Side-chain replacements in a minibinder against a CBS domain protein

A glutamate in a loop, just beyond a helical leucine, marks one side of the site considered here. The target is a CBS domain-containing protein from Methanosarcinales, and the binder is a 70-residue miniprotein that faces it with two helices. All structures and outcomes described here come from computation, and no affinity has been measured.

Target sequence: MPENYSDIFIRDIMTQDVIAVHEDDPVEHIFELFDKYHFNTYPVVNNEGKLTGIIDQDIMLEIIMFHRIPCTKHTHMAAVRSLGESAREIMIPHPVTISPDENLHDAADMMLKHHINRVCVVENDKLVGIISKKNIISEVYKRKEVE

Starting binder sequence: SRKEEIKRKKREFRRLVRIYYRKMKRLDELKARGGASKKEIEKLEDEIYEVVKEASKINLEILLLRLKNN

Predicted structure:
Amino acid sequence: MPENYSDIFIRDIMTQDVIAVHEDDPVEHIFELFDKYHFNTYPVVNNEGKLTGIIDQDIMLEIIMFHRIPCTKHTHMAAVRSLGESAREIMIPHPVTISPDENLHDAADMMLKHHINRVCVVENDKLVGIISKKNIISEVYKRKEVE
Amino acid sequence: SRKEEIKRKKREFRRLVRIYYRKMKRLDELKARGGASKKEIEKLEDEIYEVVKEASKINLEILLLRLKNN
């Protein structure tokens, strides 16, 4: 009985063909990805496929606008990122992740708790997929049976 | 040429980044000393911010020049 969604595993609904950025990719490549695709975040991986970080639209805006925005009282990671030349230098390390063995509810809870639209799916430290609000909404709709 | 302009801006960017690291090292030394005033620390932080502001502007200019859609 799958109507409670607790037996819908993330591995069954996640996007497996993930568009990701490599740690050594130059910032201009990331800029091109945001122009080419309509995602608000991109996972960052190393040569072994390990998830090492995430880059979102806010980071890109900070890089573009840093020199125009009045700084608060302190130099922060935004300042360090504004000098970055590669994905490794601008990314947020240690993003929230989820296991493919967790369920749809776990993914939805994480998205709402952290105010994020996409969660990287990690197994054995490797990026194996991405789960989005759209994936969840579509799956719930598909399982709306004859009623 | 665009390649020569990028090279010139990269040289200026690298110079500013070296100044940034030198000032950050000095900031760390002031904080470790334990006797530095808040005003002394804030003044150096303001100097660091101005260096980063200039460097970040140049870094953005380089990025825009490197984009393939020129």

The binder's first helix meets that glutamate, Glu85, and the leucine, Leu83. Its second helix runs from the target's Cys71, past Phe66, His67 and Ser82, to Val27, Glu28, Phe31 and Glu32. Replacements always refer to the binder, and each variant is built on and compared with the running best, initially the starting design.

The first variant, F13W, replaces a phenylalanine that rests against the target's Leu83 and Glu85. Predicted binding is reduced. Tryptophan keeps the Glu85 contact but loses Leu83, suggesting that the larger ring fits this space poorly.

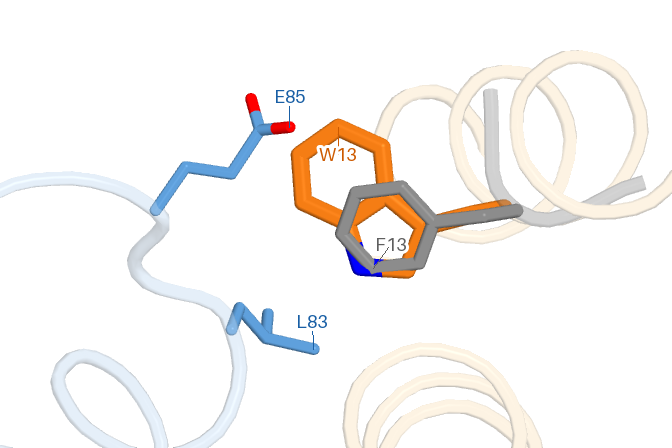
F13W near target Leu83 and Glu85, with the old side chain gray, the new one orange and target residues blue. Only one of the repeated predictions is pictured each time, with dashes for its possible hydrogen bonds; the text goes by what most predictions agree on, which may be fewer bonds.

L63I changes a leucine lying on the target's Val27, Glu28 and Phe31. It is predicted to stabilize the complex and becomes the running best. Isoleucine touches the same residues, so the contacts do not explain the gain; its branching may simply suit this largely nonpolar patch.

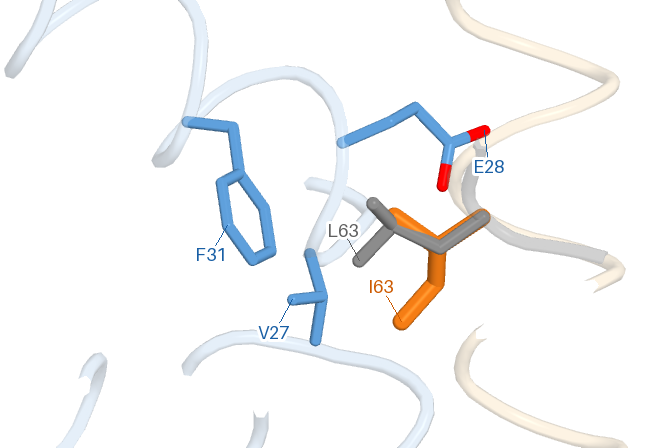
L63I with target Val27, Glu28 and Phe31.

K10R, N59L and L67P come together. Binder Lys10 forms a salt bridge with Glu85, Asn59 hydrogen-bonds to the backbone of Ser82 and Gly84, and Leu67 covers Glu28, Phe31 and Glu32. By the model, this variant is far less likely to bind, and no reliable arrangement emerges. Leucine's side chain cannot hydrogen-bond and proline disrupts helices, but the causes cannot be separated.

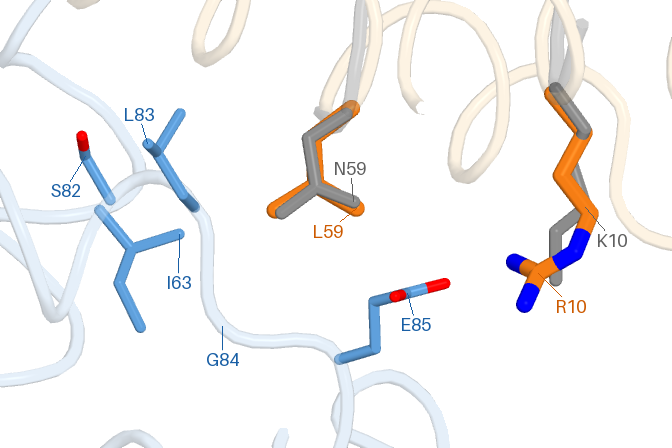
K10R and N59L laid onto the earlier pose, with target Ile63, Ser82, Leu83, Gly84 and Glu85.

K10Y removes the lysine that pairs with Glu85, while V52A shortens a valine touching the target's Phe66, Ala79 and Leu83. Predicted binding is improved, and both are carried forward. Tyr10 lies against Glu85 and hydrogen-bonds to it, and Ala52 retains only Phe66. Binder Tyr20 now reaches Ala79, and Tyr49 reaches His74. The smaller residue may let the helices settle closer, although neither replacement can be credited alone.

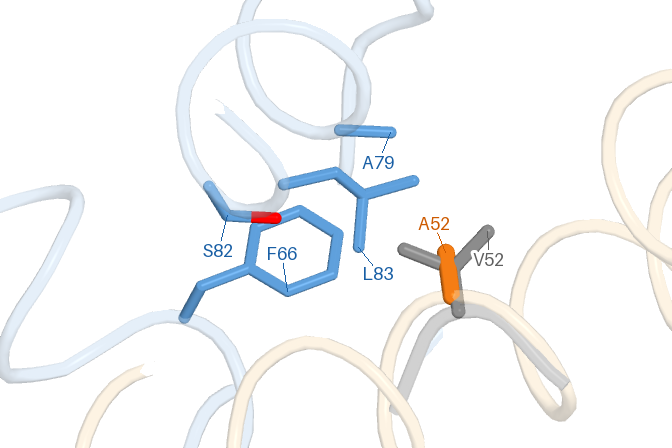
V52A with target Phe66, Ala79, Ser82 and Leu83.

The next variant combines D46L, Y49A and A55G. Binder Asp46 has no stable contact, Tyr49 leans on Phe66, Cys71 and His74, and Ala55 only grazes Leu83. The set is predicted to be advantageous and joins the running best. Leu46 brushes Cys71, Ala49 keeps Cys71 and His74 but gives up Phe66, and Gly55 still grazes Leu83. No substantial new contact explains the gain; relief of crowding is one possibility.

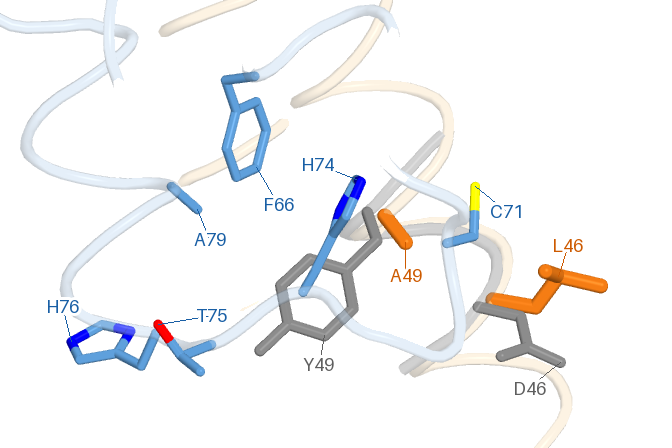
Y49A and D46L with target Phe66, Cys71, His74, Thr75, His76 and Ala79.

N59H replaces the asparagine bonded to the backbone of the target's Ser82 and Gly84. Predicted binding is essentially unchanged, and the running best stands. Histidine keeps the Ser82 bond and trades Gly84 for contact with Glu85. Elsewhere, binder Arg66 gains a salt bridge with Glu28 while Ser56 loses Ser82, so gains and losses may cancel.

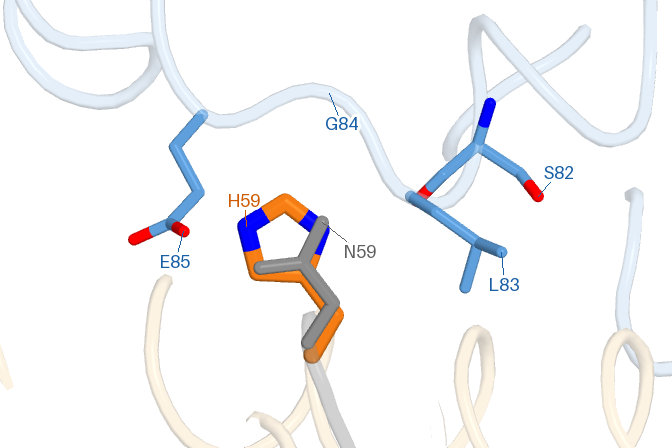
N59H with target Ser82, Leu83, Gly84 and Glu85.

R14S and L60H replace an arginine salt-bridged to Glu85 and a leucine resting on the target's Ile64. The pair is predicted to destabilize the complex severely, leaving the binder's placement uncertain. Either the lost charge or a polar ring beside isoleucine could be responsible.

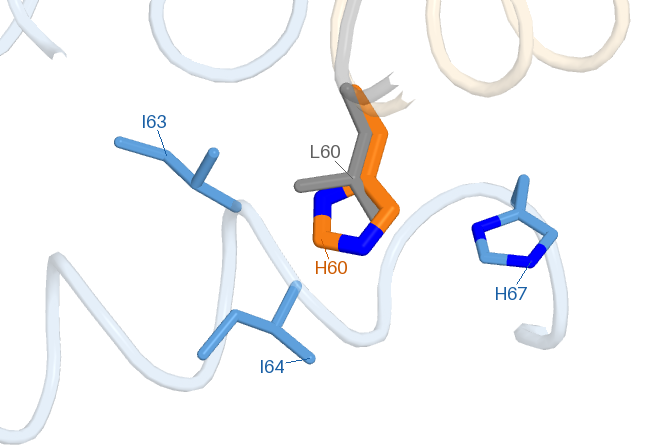
L60H laid onto the earlier pose, with target Ile63, Ile64 and His67.

R14S is then made alone, again removing the arginine that pairs with Glu85. Predicted binding is far weaker, with no dependable pose. Serine is short and uncharged, so the missing salt bridge is the likely cause. This replacement could account for the preceding result by itself, which leaves the effect of L60H unknown.

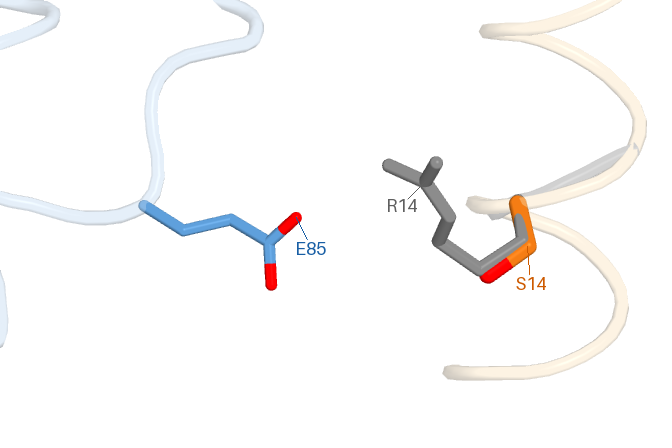
R14S laid onto the earlier pose, with target Glu85.

Y20Q and K57F alter a tyrosine covering the target's Ala79 and Leu83 and a lysine lying along His67. Together they are predicted to be highly damaging, and the model cannot place the binder with confidence. Glutamine offers less nonpolar surface than tyrosine, and phenylalanine is less adaptable than lysine; either could matter.

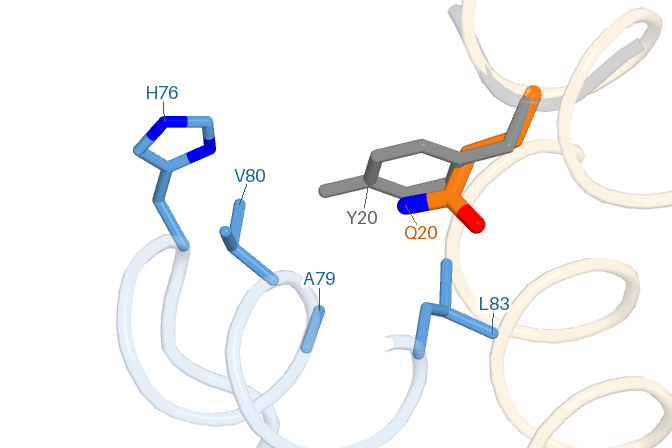
Y20Q laid onto the earlier pose, with target His76, Ala79, Val80 and Leu83.

R66E reverses the charge of a binder arginine that lies against the target's Glu28. The variant is much less likely to bind, by the model, and yields no trustworthy structure of the complex. Repulsion is the natural inference, since the new carboxylate would face Glu28, with Glu32 nearby.

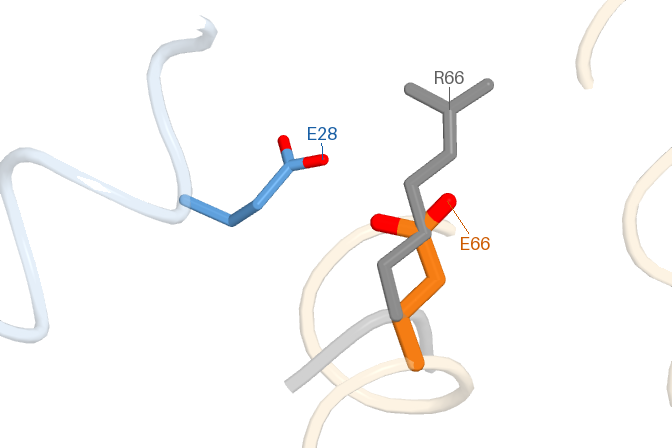
R66E laid onto the earlier pose, with target Glu28.

A49I, G55W and K57Q change the alanine on Cys71 and His74, the glycine beside Leu83 and the lysine on His67. Predicted binding is sharply reduced, and no clear binding mode remains. Added bulk at binder positions 49 and 55 may hold the helix off the target, though the lost lysine could also contribute.

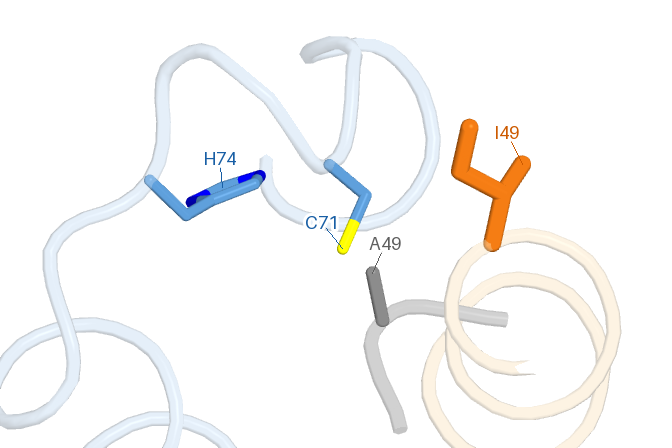
A49I with target Cys71 and His74.

In K53R, L60Q and L67I, the original residues touch, respectively, the target's His67, its Ile64, and its Glu28, Phe31 and Glu32. Predicted binding is weaker. Arg53 stays on His67, Gln60 keeps Ile64 and adds hydrogen bonds to the backbone of target Ile63 and Ile64, and Ile67 loses Glu32. The new bonds may not repay the cost of burying a polar amide, but the three effects are confounded.

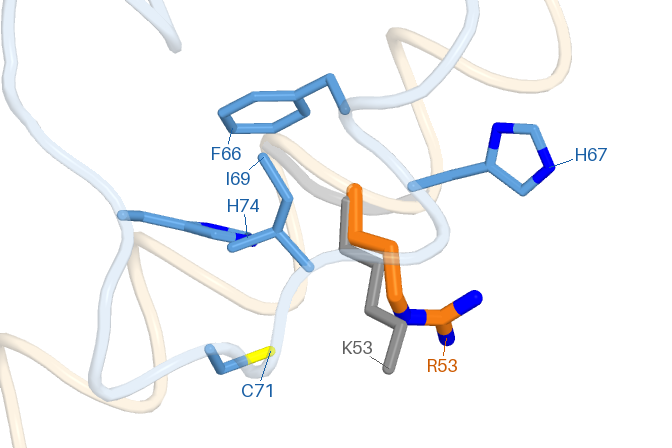
K53R with target Phe66, His67, Ile69, Cys71 and His74.

F13L revisits the phenylalanine on the target's Leu83 and Glu85. It is predicted to destabilize the complex. Leucine makes only marginal contact with Leu83, and the neighboring Arg14 loses its salt bridge to Glu85, although binder Tyr20 gains a hydrogen bond to His76. Taken with F13W, this suggests that phenylalanine's size and shape matter, perhaps partly by keeping the arginine aligned.

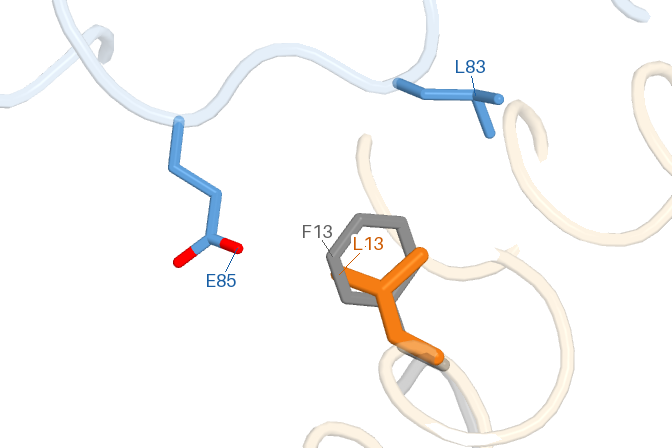
F13L with target Leu83 and Glu85.

N59A removes the amide that bonds to the backbone of the target's Ser82 and Gly84. Predicted binding is greatly reduced, and the pose becomes unreliable. Histidine, which keeps one of these bonds, is tolerated here, so the position probably needs a side chain able to hydrogen-bond to that backbone. The variant containing N59L is consistent with this reading.

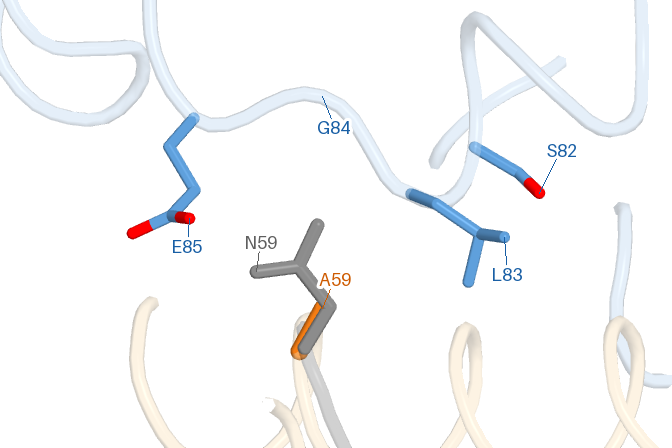
N59A laid onto the earlier pose, with target Ser82, Leu83, Gly84 and Glu85.

S56A and N59H replace a serine touching the target's Phe66 and Ser82 and the backbone-bonding asparagine. The pair is predicted to be tolerated, with no clear gain, and is not retained. Ala56 touches only Phe66, while His59 again bonds to Ser82 and contacts Glu85. Binder Tyr20 gains a hydrogen bond to His76, and Arg66 a salt bridge with Glu28. The serine hydroxyl appears dispensable, at least alongside His59.

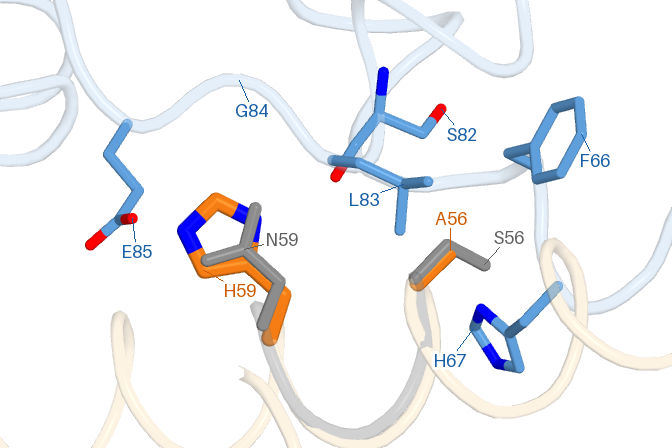
N59H and S56A with target Phe66, His67, Ser82, Leu83, Gly84 and Glu85.

F13N, R14K and R66P replace the ring on Leu83 and Glu85, the arginine paired with Glu85 and the arginine beside Glu28. The model finds this variant far less likely to bind and settles on no convincing pose. Losing the ring and putting proline in a helix are both plausible causes, so whether lysine can substitute for binder Arg14 remains open.

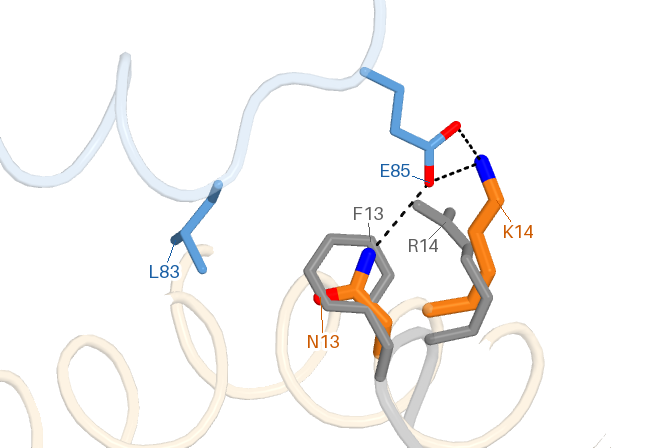
F13N and R14K with target Leu83 and Glu85.

G55F puts an aromatic ring where glycine just brushes the target's Leu83. It is predicted to be severely damaging, and the binder has no well-defined position. The helix probably passes too close to the target to admit a ring, which would also fit the variant containing G55W.

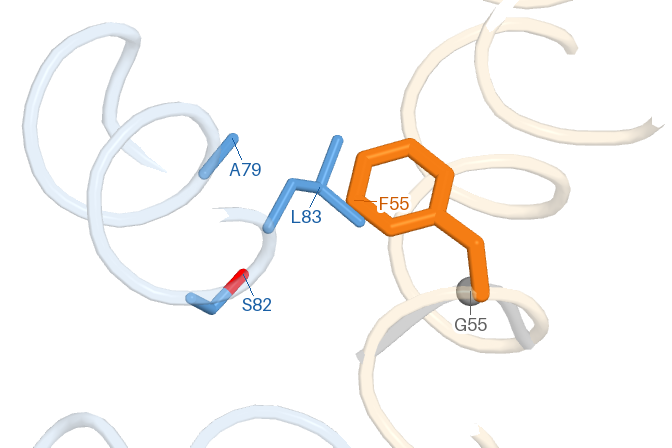
G55F laid onto the earlier pose, with target Ala79, Ser82 and Leu83.

K25R changes a lysine with no lasting target contact, and N59H again replaces the asparagine bonded to Ser82 and Gly84. Predicted binding is about the same, so neither is adopted. Arg25 also stays clear of the target, and His59 behaves as before. Binder Ser56 exchanges its Ser82 contact for a hydrogen bond to the His67 backbone, and Arg66 again pairs with Glu28. Position 25 seems to matter little to the interface.

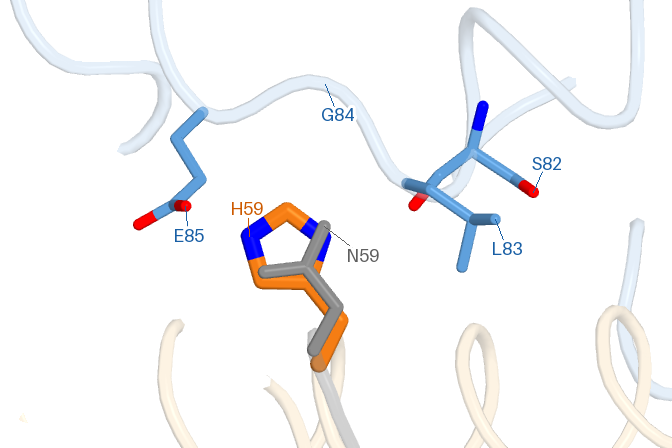
N59H with target Ser82, Leu83, Gly84 and Glu85.

E50Q and S56V alter a glutamate against the target's Cys71 and the serine on Phe66 and Ser82. Predicted binding is reduced. Gln50 keeps Cys71, and Val56 keeps both partners while adding Leu83. The branched valine may crowd a close approach despite its extra contact, but the lost negative charge cannot be excluded.

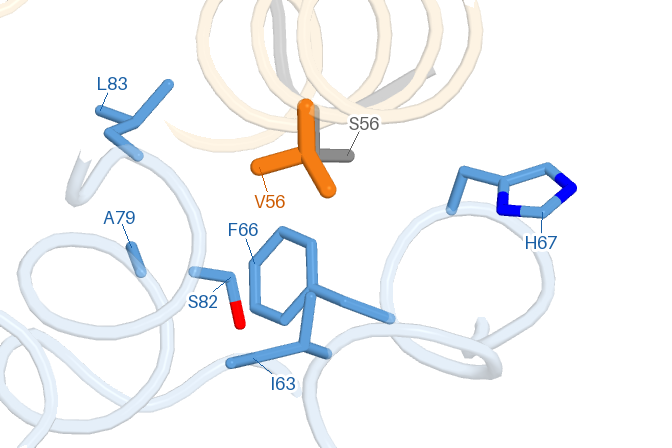
S56V with target Ile63, Phe66, His67, Ala79, Ser82 and Leu83.

The best design overall carries K10Y, D46L, Y49A, V52A, A55G and L63I. Its predicted binding is far stronger than that of the starting design, and its interface is modelled with confidence.

Final binder sequence: SRKEEIKRKYREFRRLVRIYYRKMKRLDELKARGGASKKEIEKLELEIAEVAKEGSKINLEIILLRLKNN

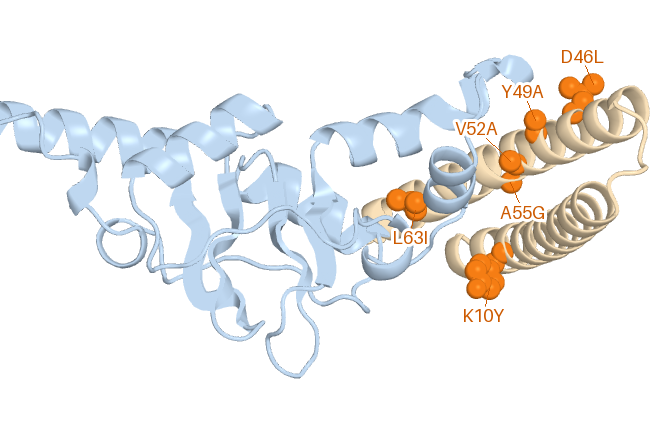
The final complex, with the target pale blue, the binder pale orange and side chains that differ from the start as orange spheres.

The predictions favor a binder that surrounds the target's Leu83 and Glu85 with well-matched side chains. Single replacements support phenylalanine at position 13, arginine at 14 for the salt bridge, and a hydrogen-bond donor at 59, asparagine or histidine, for the Ser82 backbone. Tyrosines at 10 and 20 complete this region, though neither is tested alone.

Along the target's Phe66, Ala79 and Leu83 and toward Cys71, the predictions favor small residues at binder positions 49, 52, 55 and 56, mostly on the evidence of combined replacements. Farther along, they prefer isoleucine to leucine at 63, against Val27 and Phe31, and arginine to glutamate at 66, beside Glu28. Leucines at 60 and 67 and lysines at 53 and 57 are retained on weaker evidence. The predictions argue against a bulky ring at 55, an acid facing Glu28, the loss of the arginine at 14 or the donor at 59 and, less directly, proline within the second helix.